# Shaping a nanobody against a bacterial eL8-family protein

Our target is a bacterial protein with a ribosomal protein eL8/eL30/eS12/Gadd45 domain: MNEAKIRTLLGLARRARKLAVGASAVEAHLRKQAIYLILLAEDAGANKERKLQNQLTSLQLKCPVIRYANKHDLGEILNHPDVAIIGVLDRHFADGIIMHAHFDGK

Our binder starts as this nanobody: QVQLQESGGGLVQAGGSLRLSCAVSGSLSSIILLDWYRQAPGKQRELVASLNRFGEEIYADSVKGRFTITRDNAKNTVYLQMNSLKPEDTAVYYCHALDLFATRLFDEDGYWGQGTQVTVSS

The predicted pose of the binder on its target:
């Protein structure tokens, strides 16, 4: 994955107000069907992961989920205390992040 | 369900060109990436080019400026135009499609073609 490009896209999405940061914001935007990608910290914990799966199932949503970084790294990128979960609210940002997470950079 | 079938491989002299085609059967609506991979004998499979739903293209450094990925939605076909071919481009080329719905927690599963051989002679 291209970490530098993903960090840039997350920064741009944050400034454009196209991120839902944290579980409460993600849940609210899931109910509005406004999330095109979820980033889940690798160390988010099994309880948070299970809750997310239950929410997606209950709302019948097929939103892609990527495990990315850790809570500290996400917090650092977003200038927030430890961040376990992020929702991306724009298709172009979401697809760009998916593409650079998929591509090995070489 | 999506099925992918590559064609257009063959033997070509160095400096030559080939166009690979990948016929896609099924719905493209859930496909978020269309890719070309290649694998030379004894080497790991490598990503060569990617194309997303909004037309963004990414290429491996080794093929930039020589290869172009395109899509024809009317024909449900993905192409790889390969120009200025080198012997090191010799490989089996695979079409790949990454599905939005492969898993609830995104795994890098997707749909693979069976591959087409490209051989570049010096």
């Amino acid at each position: 994955m291209n970490e530098a490009k993903i960090r840039t896209l997350l920064g741009l999405a944050r400034r454009a107000r196209k991120l839902a940061v944290g579980a409460s914001a993600v849940e609210a935007h899931l109910r509005k069907q406004a999330i095109y990608l979820i980033l889940l910290a690798e160390d988010a914990g099994a309880n948070k992961e299970r809750k997310l799966q239950n929410q997606l199932t209950s709302l019948q949503l097929k939103c892609p989920v990527i495990r990315y970084a850790n809570k500290h790294d996400l917090g650092e990128i977003l200038n927030h205390p430890d961040v376990a979960i992020i929702g991306v609210l724009d298709r172009h940002f979401a697809d760009g992040i998916i593409m650079h997470a998929h591509f090995d950079g070489k | 369900q999506v099925q992918l079938q590559e064609s257009g491989g063959g033997l070509v002299q160095a400096g030559g060109s080939l166009r690979l085609s990948c016929a896609v059967s099924g719905s493209l609506s859930s496909i978020i990436l269309l890719d070309w991979y290649r694998q030379a004998p004894g080497k790991q499979r490598e990503l060569v080019a990617s194309l997303n739903r909004f037309g963004e293209e990414i290429y491996a450094d080794s093929v930039k400026g020589r290869f172009t990925i395109t899509r024809d939605n009317a024909k449900n076909t993905v192409y790889l135009q390969m120009n200025s071919l080198k012997p090191e481009d010799t490989a089996v080329y695979y079409c790949h499609a990454l599905d939005l719905f492969a898993t609830r927690l995104f795994d890098e599963d997707g749909y693979w073609g069976q591959g087409t051989q490209v051989t570049v002679s010096s």

The site centres on a helical stretch of the target, running from polar R91, H92 and D95 through hydrophobic I98 and M99 to H102, with F103 just beyond. The nanobody's CDR1 and CDR2 loops cover this stretch, while CDR3 lies against target K62, P64, V65 and I66. Numbering is sequential along each chain and follows no antibody scheme.

All structures and binding changes here are computed, not measured, and reflect how a prediction model judges each interface. Each mutant is built on and compared with the best so far, the working design. Substitutions always belong to the binder.

## 1. D35R+R53N

We begin with D35R+R53N, which is predicted to impair binding severely. Originally, binder D35 hydrogen-bonds to target H102, and binder R53 forms a salt bridge with target D95. The mutant cannot be placed reliably, and we cannot apportion the blame.

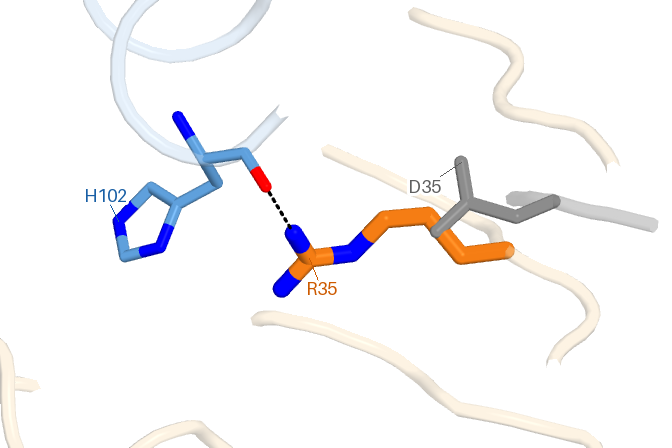
D35R beside target H102, with the old side chain gray, the new one orange and target residues blue. These views use one predicted model apiece and draw its polar contacts as dashes; the description keeps to bonds found in a majority of the models.

## 2. R53K

R53K is predicted to impair binding greatly. Lysine keeps the positive charge that pairs with target D95, yet no convincing complex emerges. Arginine's reach or its flat, hydrogen-bonding tip probably matters beyond charge alone.

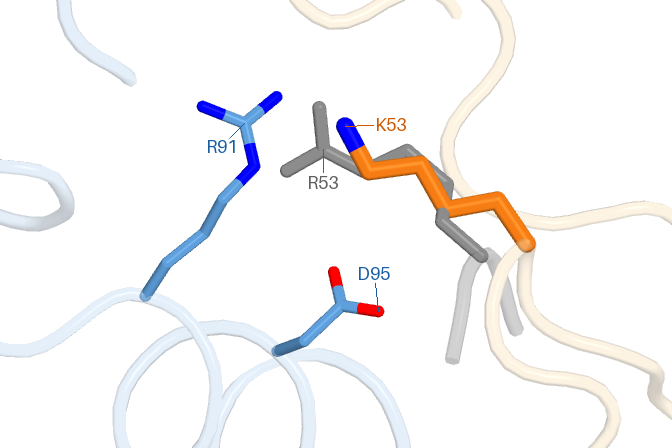
R53K near target R91 and D95.

## 3. D35R+I58M

Next comes D35R+I58M, also predicted to impair binding severely. It alters the partner of target H102 along with binder I58, which rests on target M99, H100 and F103. We have no trustworthy new contacts to inspect. Suspicion falls on the recurring D35R, though it is not isolated.

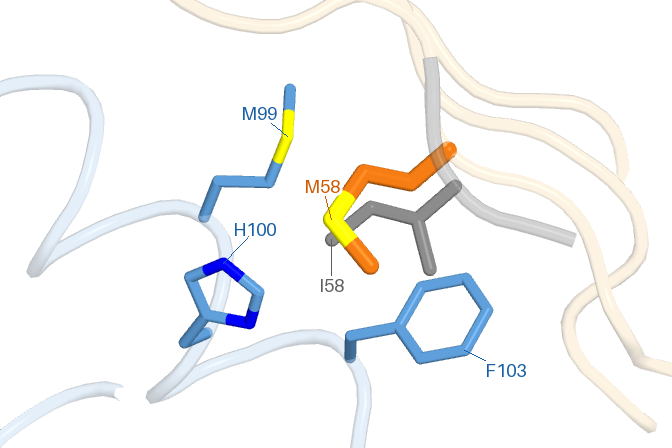
I58M with target M99, H100 and F103.

## 4. L33D+F54L

For L33D+F54L, the prediction is badly impaired binding. Binder L33 normally sits against target M99 and H102, and binder F54 against R91, H92 and D95. The mutant's placement is uncertain. A charge beside methionine is plausibly costly, but either substitution could contribute.

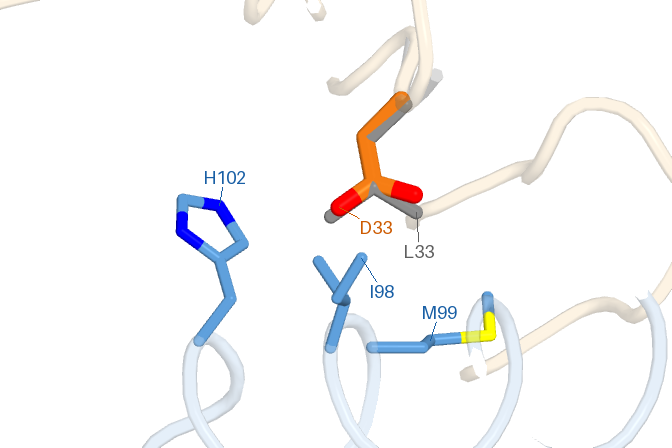
L33D laid onto the earlier design's pose, with target I98, M99 and H102.

## 5. F54V

F54V is predicted to leave binding about the same. Valine still touches target H92 but gives up R91 and D95, while binder R104 picks up target L56. In this setting the ring seems dispensable, but with no gain we keep the starting design.

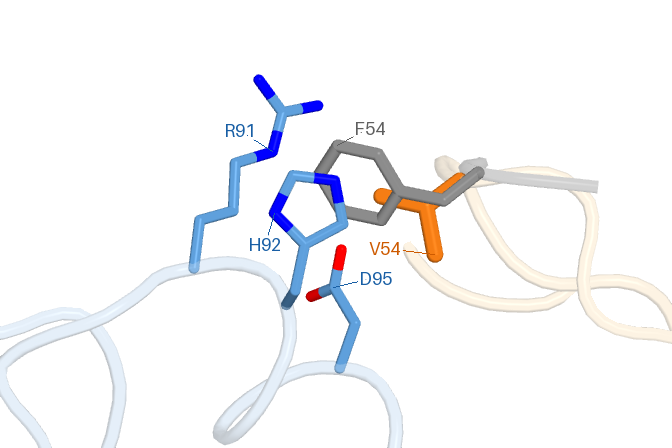
F54V beside target R91, H92 and D95.

## 6. D35Y

Now take D35Y, predicted to impair binding sharply. A bulky ring replaces the small acid that bonds to target H102, and the nanobody has no dependable placement. This lone substitution suggests that the position needs a compact hydrogen-bonding partner.

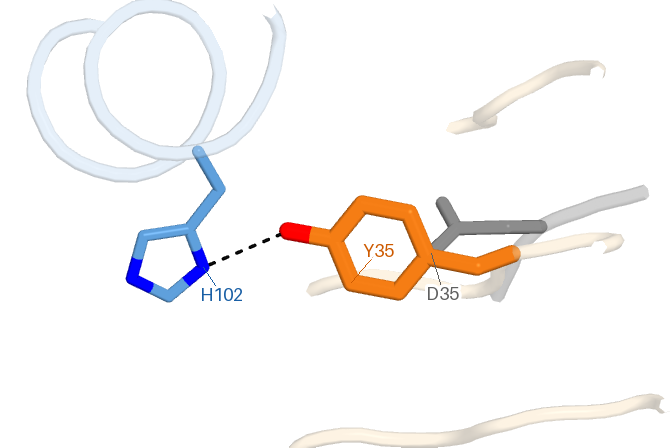
D35Y next to target H102.

## 7. I58L

I58L is predicted to improve binding. Leucine meets the same target residues, M99, H100 and F103, so moving the side-chain branch may simply give a better fit. Elsewhere, binder L105 gains a backbone-to-backbone hydrogen bond with target V65, and binder F106 reaches target I98. This becomes the working design.

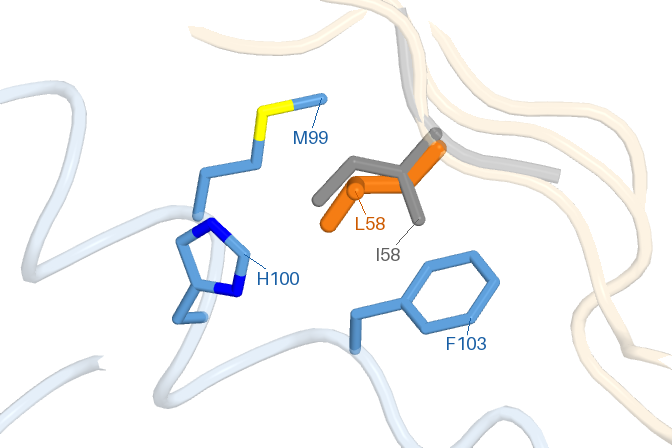
I58L against target M99, H100 and F103.

## 8. N52G+T103R

Adding N52G+T103R is predicted to improve binding further. Binder N52 leans on target M99, whereas glycine only grazes D95 and M99. Binder position 103 goes from brushing target Q53 and C63 to having no stable partner.

Around them, binder S29 gains a hydrogen bond to target K62, and binder L33 meets I98. Binder R53 bonds to the backbone of target Y36 and escapes the like charge of R91, although some CDR2 contacts with target H92 and H100 disappear. Perhaps glycine lets the loop resettle, but we cannot credit it separately. Both substitutions carry forward.

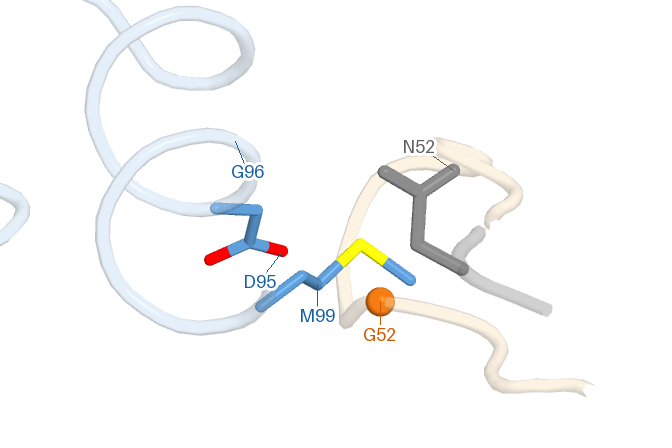
N52G near target D95, G96 and M99.

## 9. R53K+L98Q

On this background, R53K+L98Q is predicted to impair binding heavily. Lysine keeps a backbone hydrogen bond to target D95 but loses arginine's salt bridge, its bond to Y36 and its packing against P64 and D95. Binder position 98 skims target H102 either way, and binder S29 and D35 lose their hydrogen bonds. The earlier lone R53K makes lysine the likelier cause.

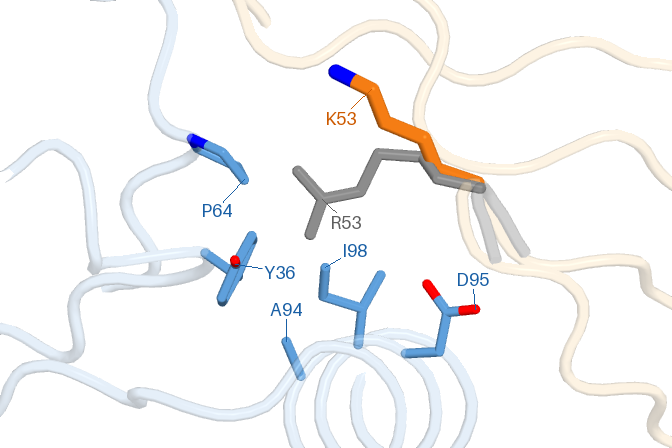
R53K among target Y36, P64, A94, D95 and I98.

## 10. F101R+L105R

With F101R+L105R, predicted binding hardly moves. Binder position 101 lets go of target K62, while 105 trades target V65 for a salt bridge with E42. Target D95 loses its salt bridge to binder R53 but gains bonds from the backbone of G55 and E56. These exchanges may cancel, and the working design stays.

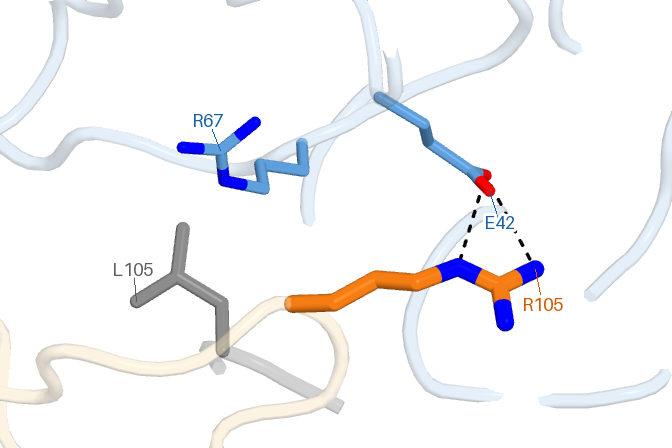
L105R with target E42 and R67, the old binder laid onto the new pose.

## 11. R53Y

R53Y is predicted to impair binding severely. Of arginine's contacts, only the backbone bond to target D95 survives, and binder D35 and Y37 both lose hydrogen bonds to target H102. Like lysine, tyrosine apparently cannot reproduce arginine's fit against target Y36 and P64.

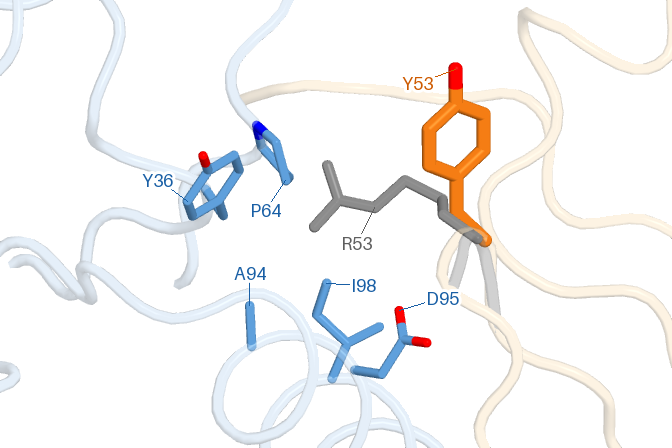
R53Y among target Y36, P64, A94, D95 and I98.

## 12. I32F+D35Y

The pair I32F+D35Y is predicted to impair binding greatly. Binder I32 touches target P64 and I98, but phenylalanine finds no lasting contact. Tyrosine at 35 does lie against target H102 and bond to its backbone, yet binder L33 loses H102 and binder S29 loses K62. The larger rings may crowd the interface, consistent with D35Y alone.

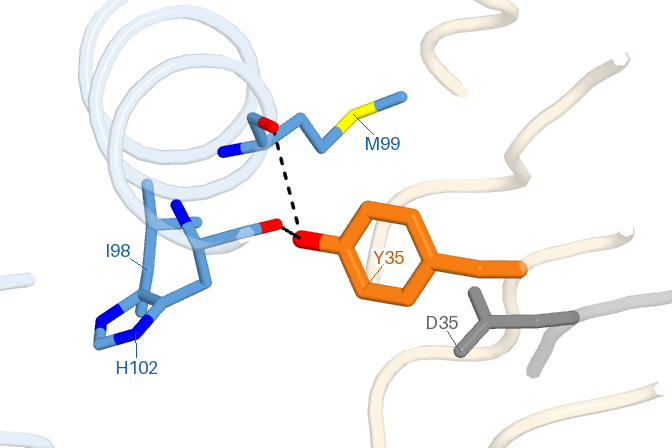
D35Y with target I98, M99 and H102.

## 13. F54H

F54H brings a large predicted impairment of binding. Histidine retains target R91 and D95 but loses Y36, and neighbouring binder R53 loses its hold on D95, backbone bond included. Since valine is tolerated in the starting design, hydrophobic character may matter more than a ring, or the resettled loop may be more demanding.

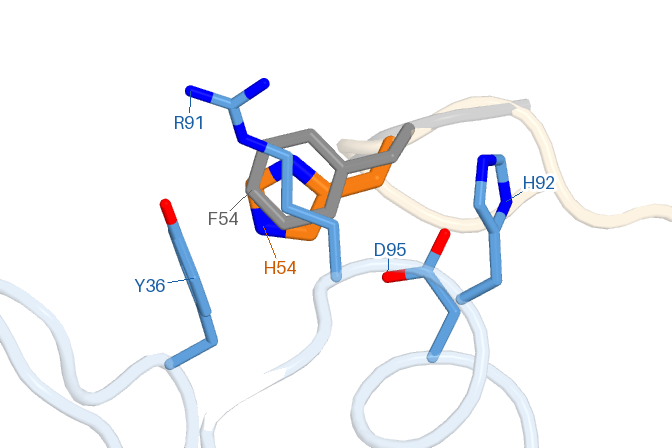
F54H beside target Y36, R91, H92 and D95.

## 14. S29D+L100D

S29D+L100D is predicted to impair binding, though less drastically. You might expect acids to suit target K62, but binder D29 loses serine's hydrogen bond to it, and D100 only brushes K62 and P64, where leucine packs. The nanobody shifts, and its R53 leaves target Y36 and P64. A nearby lysine evidently does not guarantee a salt bridge.

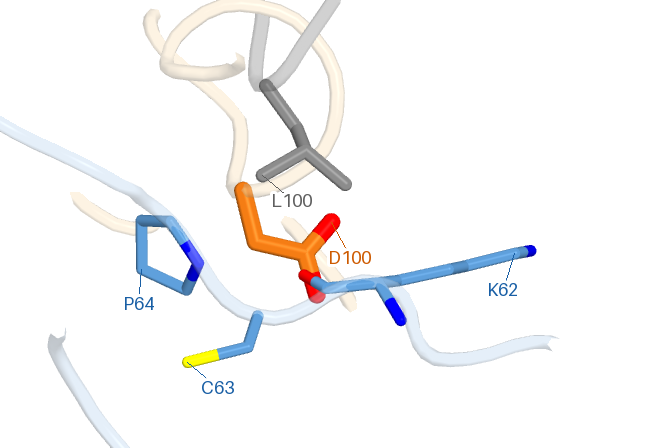
L100D near target K62, C63 and P64.

## 15. E57T+F106L

E57T+F106L is predicted to improve binding. Binder position 57 only grazes target M99 before and after, while 106 moves its light touch from target I66 to H102. The backbone of binder G55 and E56 now bonds to target D95, as binder R53 gives up its salt bridge and packing there. Mutant 10 makes that same trade without benefit, so the contacts do not clearly explain the gain. Both substitutions join the working design.

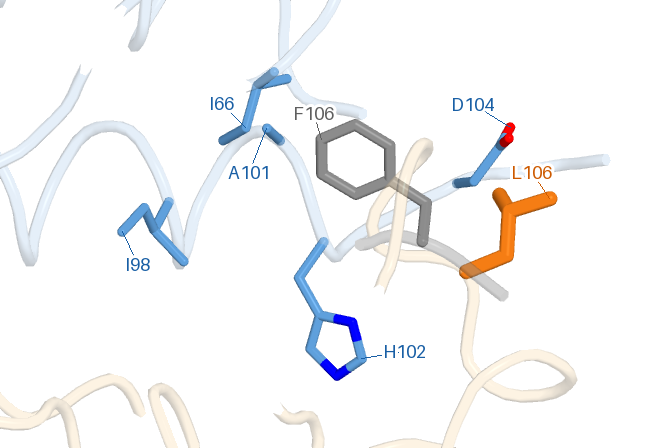
F106L with target I66, I98, A101, H102 and D104.

## 16. E56N

E56N leaves predicted binding essentially unchanged. Asparagine preserves the contacts with target H92, D95 and M99 and adds a hydrogen bond to the H92 backbone. The negative charge seems unnecessary, but without a gain we keep glutamate.

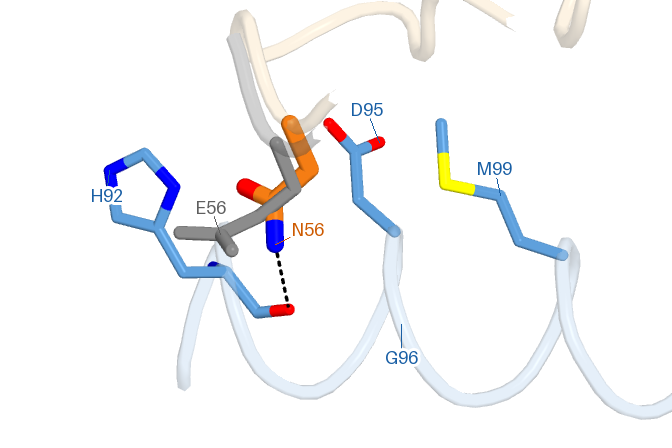
E56N beside target H92, D95, G96 and M99.

## What this target wants

The best design is mutant 15, carrying N52G+E57T+I58L+T103R+F106L: QVQLQESGGGLVQAGGSLRLSCAVSGSLSSIILLDWYRQAPGKQRELVASLGRFGETLYADSVKGRFTITRDNAKNTVYLQMNSLKPEDTAVYYCHALDLFARRLLDEDGYWGQGTQVTVSS

It is predicted to bind far better than the start, with a confidently modelled interface. In this complex, binder R103 forms a salt bridge with target E49.

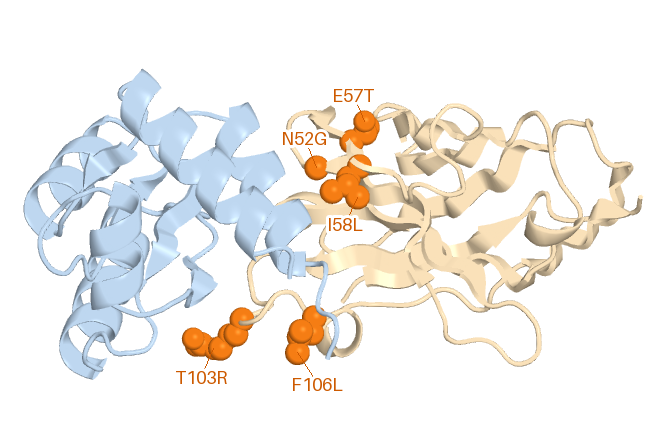
The final complex, with the target pale blue, the binder pale orange and side chains that differ from the start as orange spheres.

The predictions favor precise polar contacts along the target helix. Binder D35, supported by Y37, holds target H102. Binder 53 should be arginine, apparently for its reach to target Y36 and P64, since its salt bridge proves expendable. Target D95 is met by the backbone of binder residues 53 to 56, in a loop that accommodates glycine at 52.

Around these, they favor hydrophobic binder side chains: leucine at 58 against target M99, H100 and F103, I32 and L33 over target I98, L100 beside target K62 and P64, and a nonpolar residue at 54. Binder 56, 101 and 105 appear more forgiving.

They argue against bulky residues at binder 35, replacing R53 even with lysine, and histidine at 54. More tentatively, because these come only in pairs, they disfavor a ring at 32 and acids at 29, 33 or 100.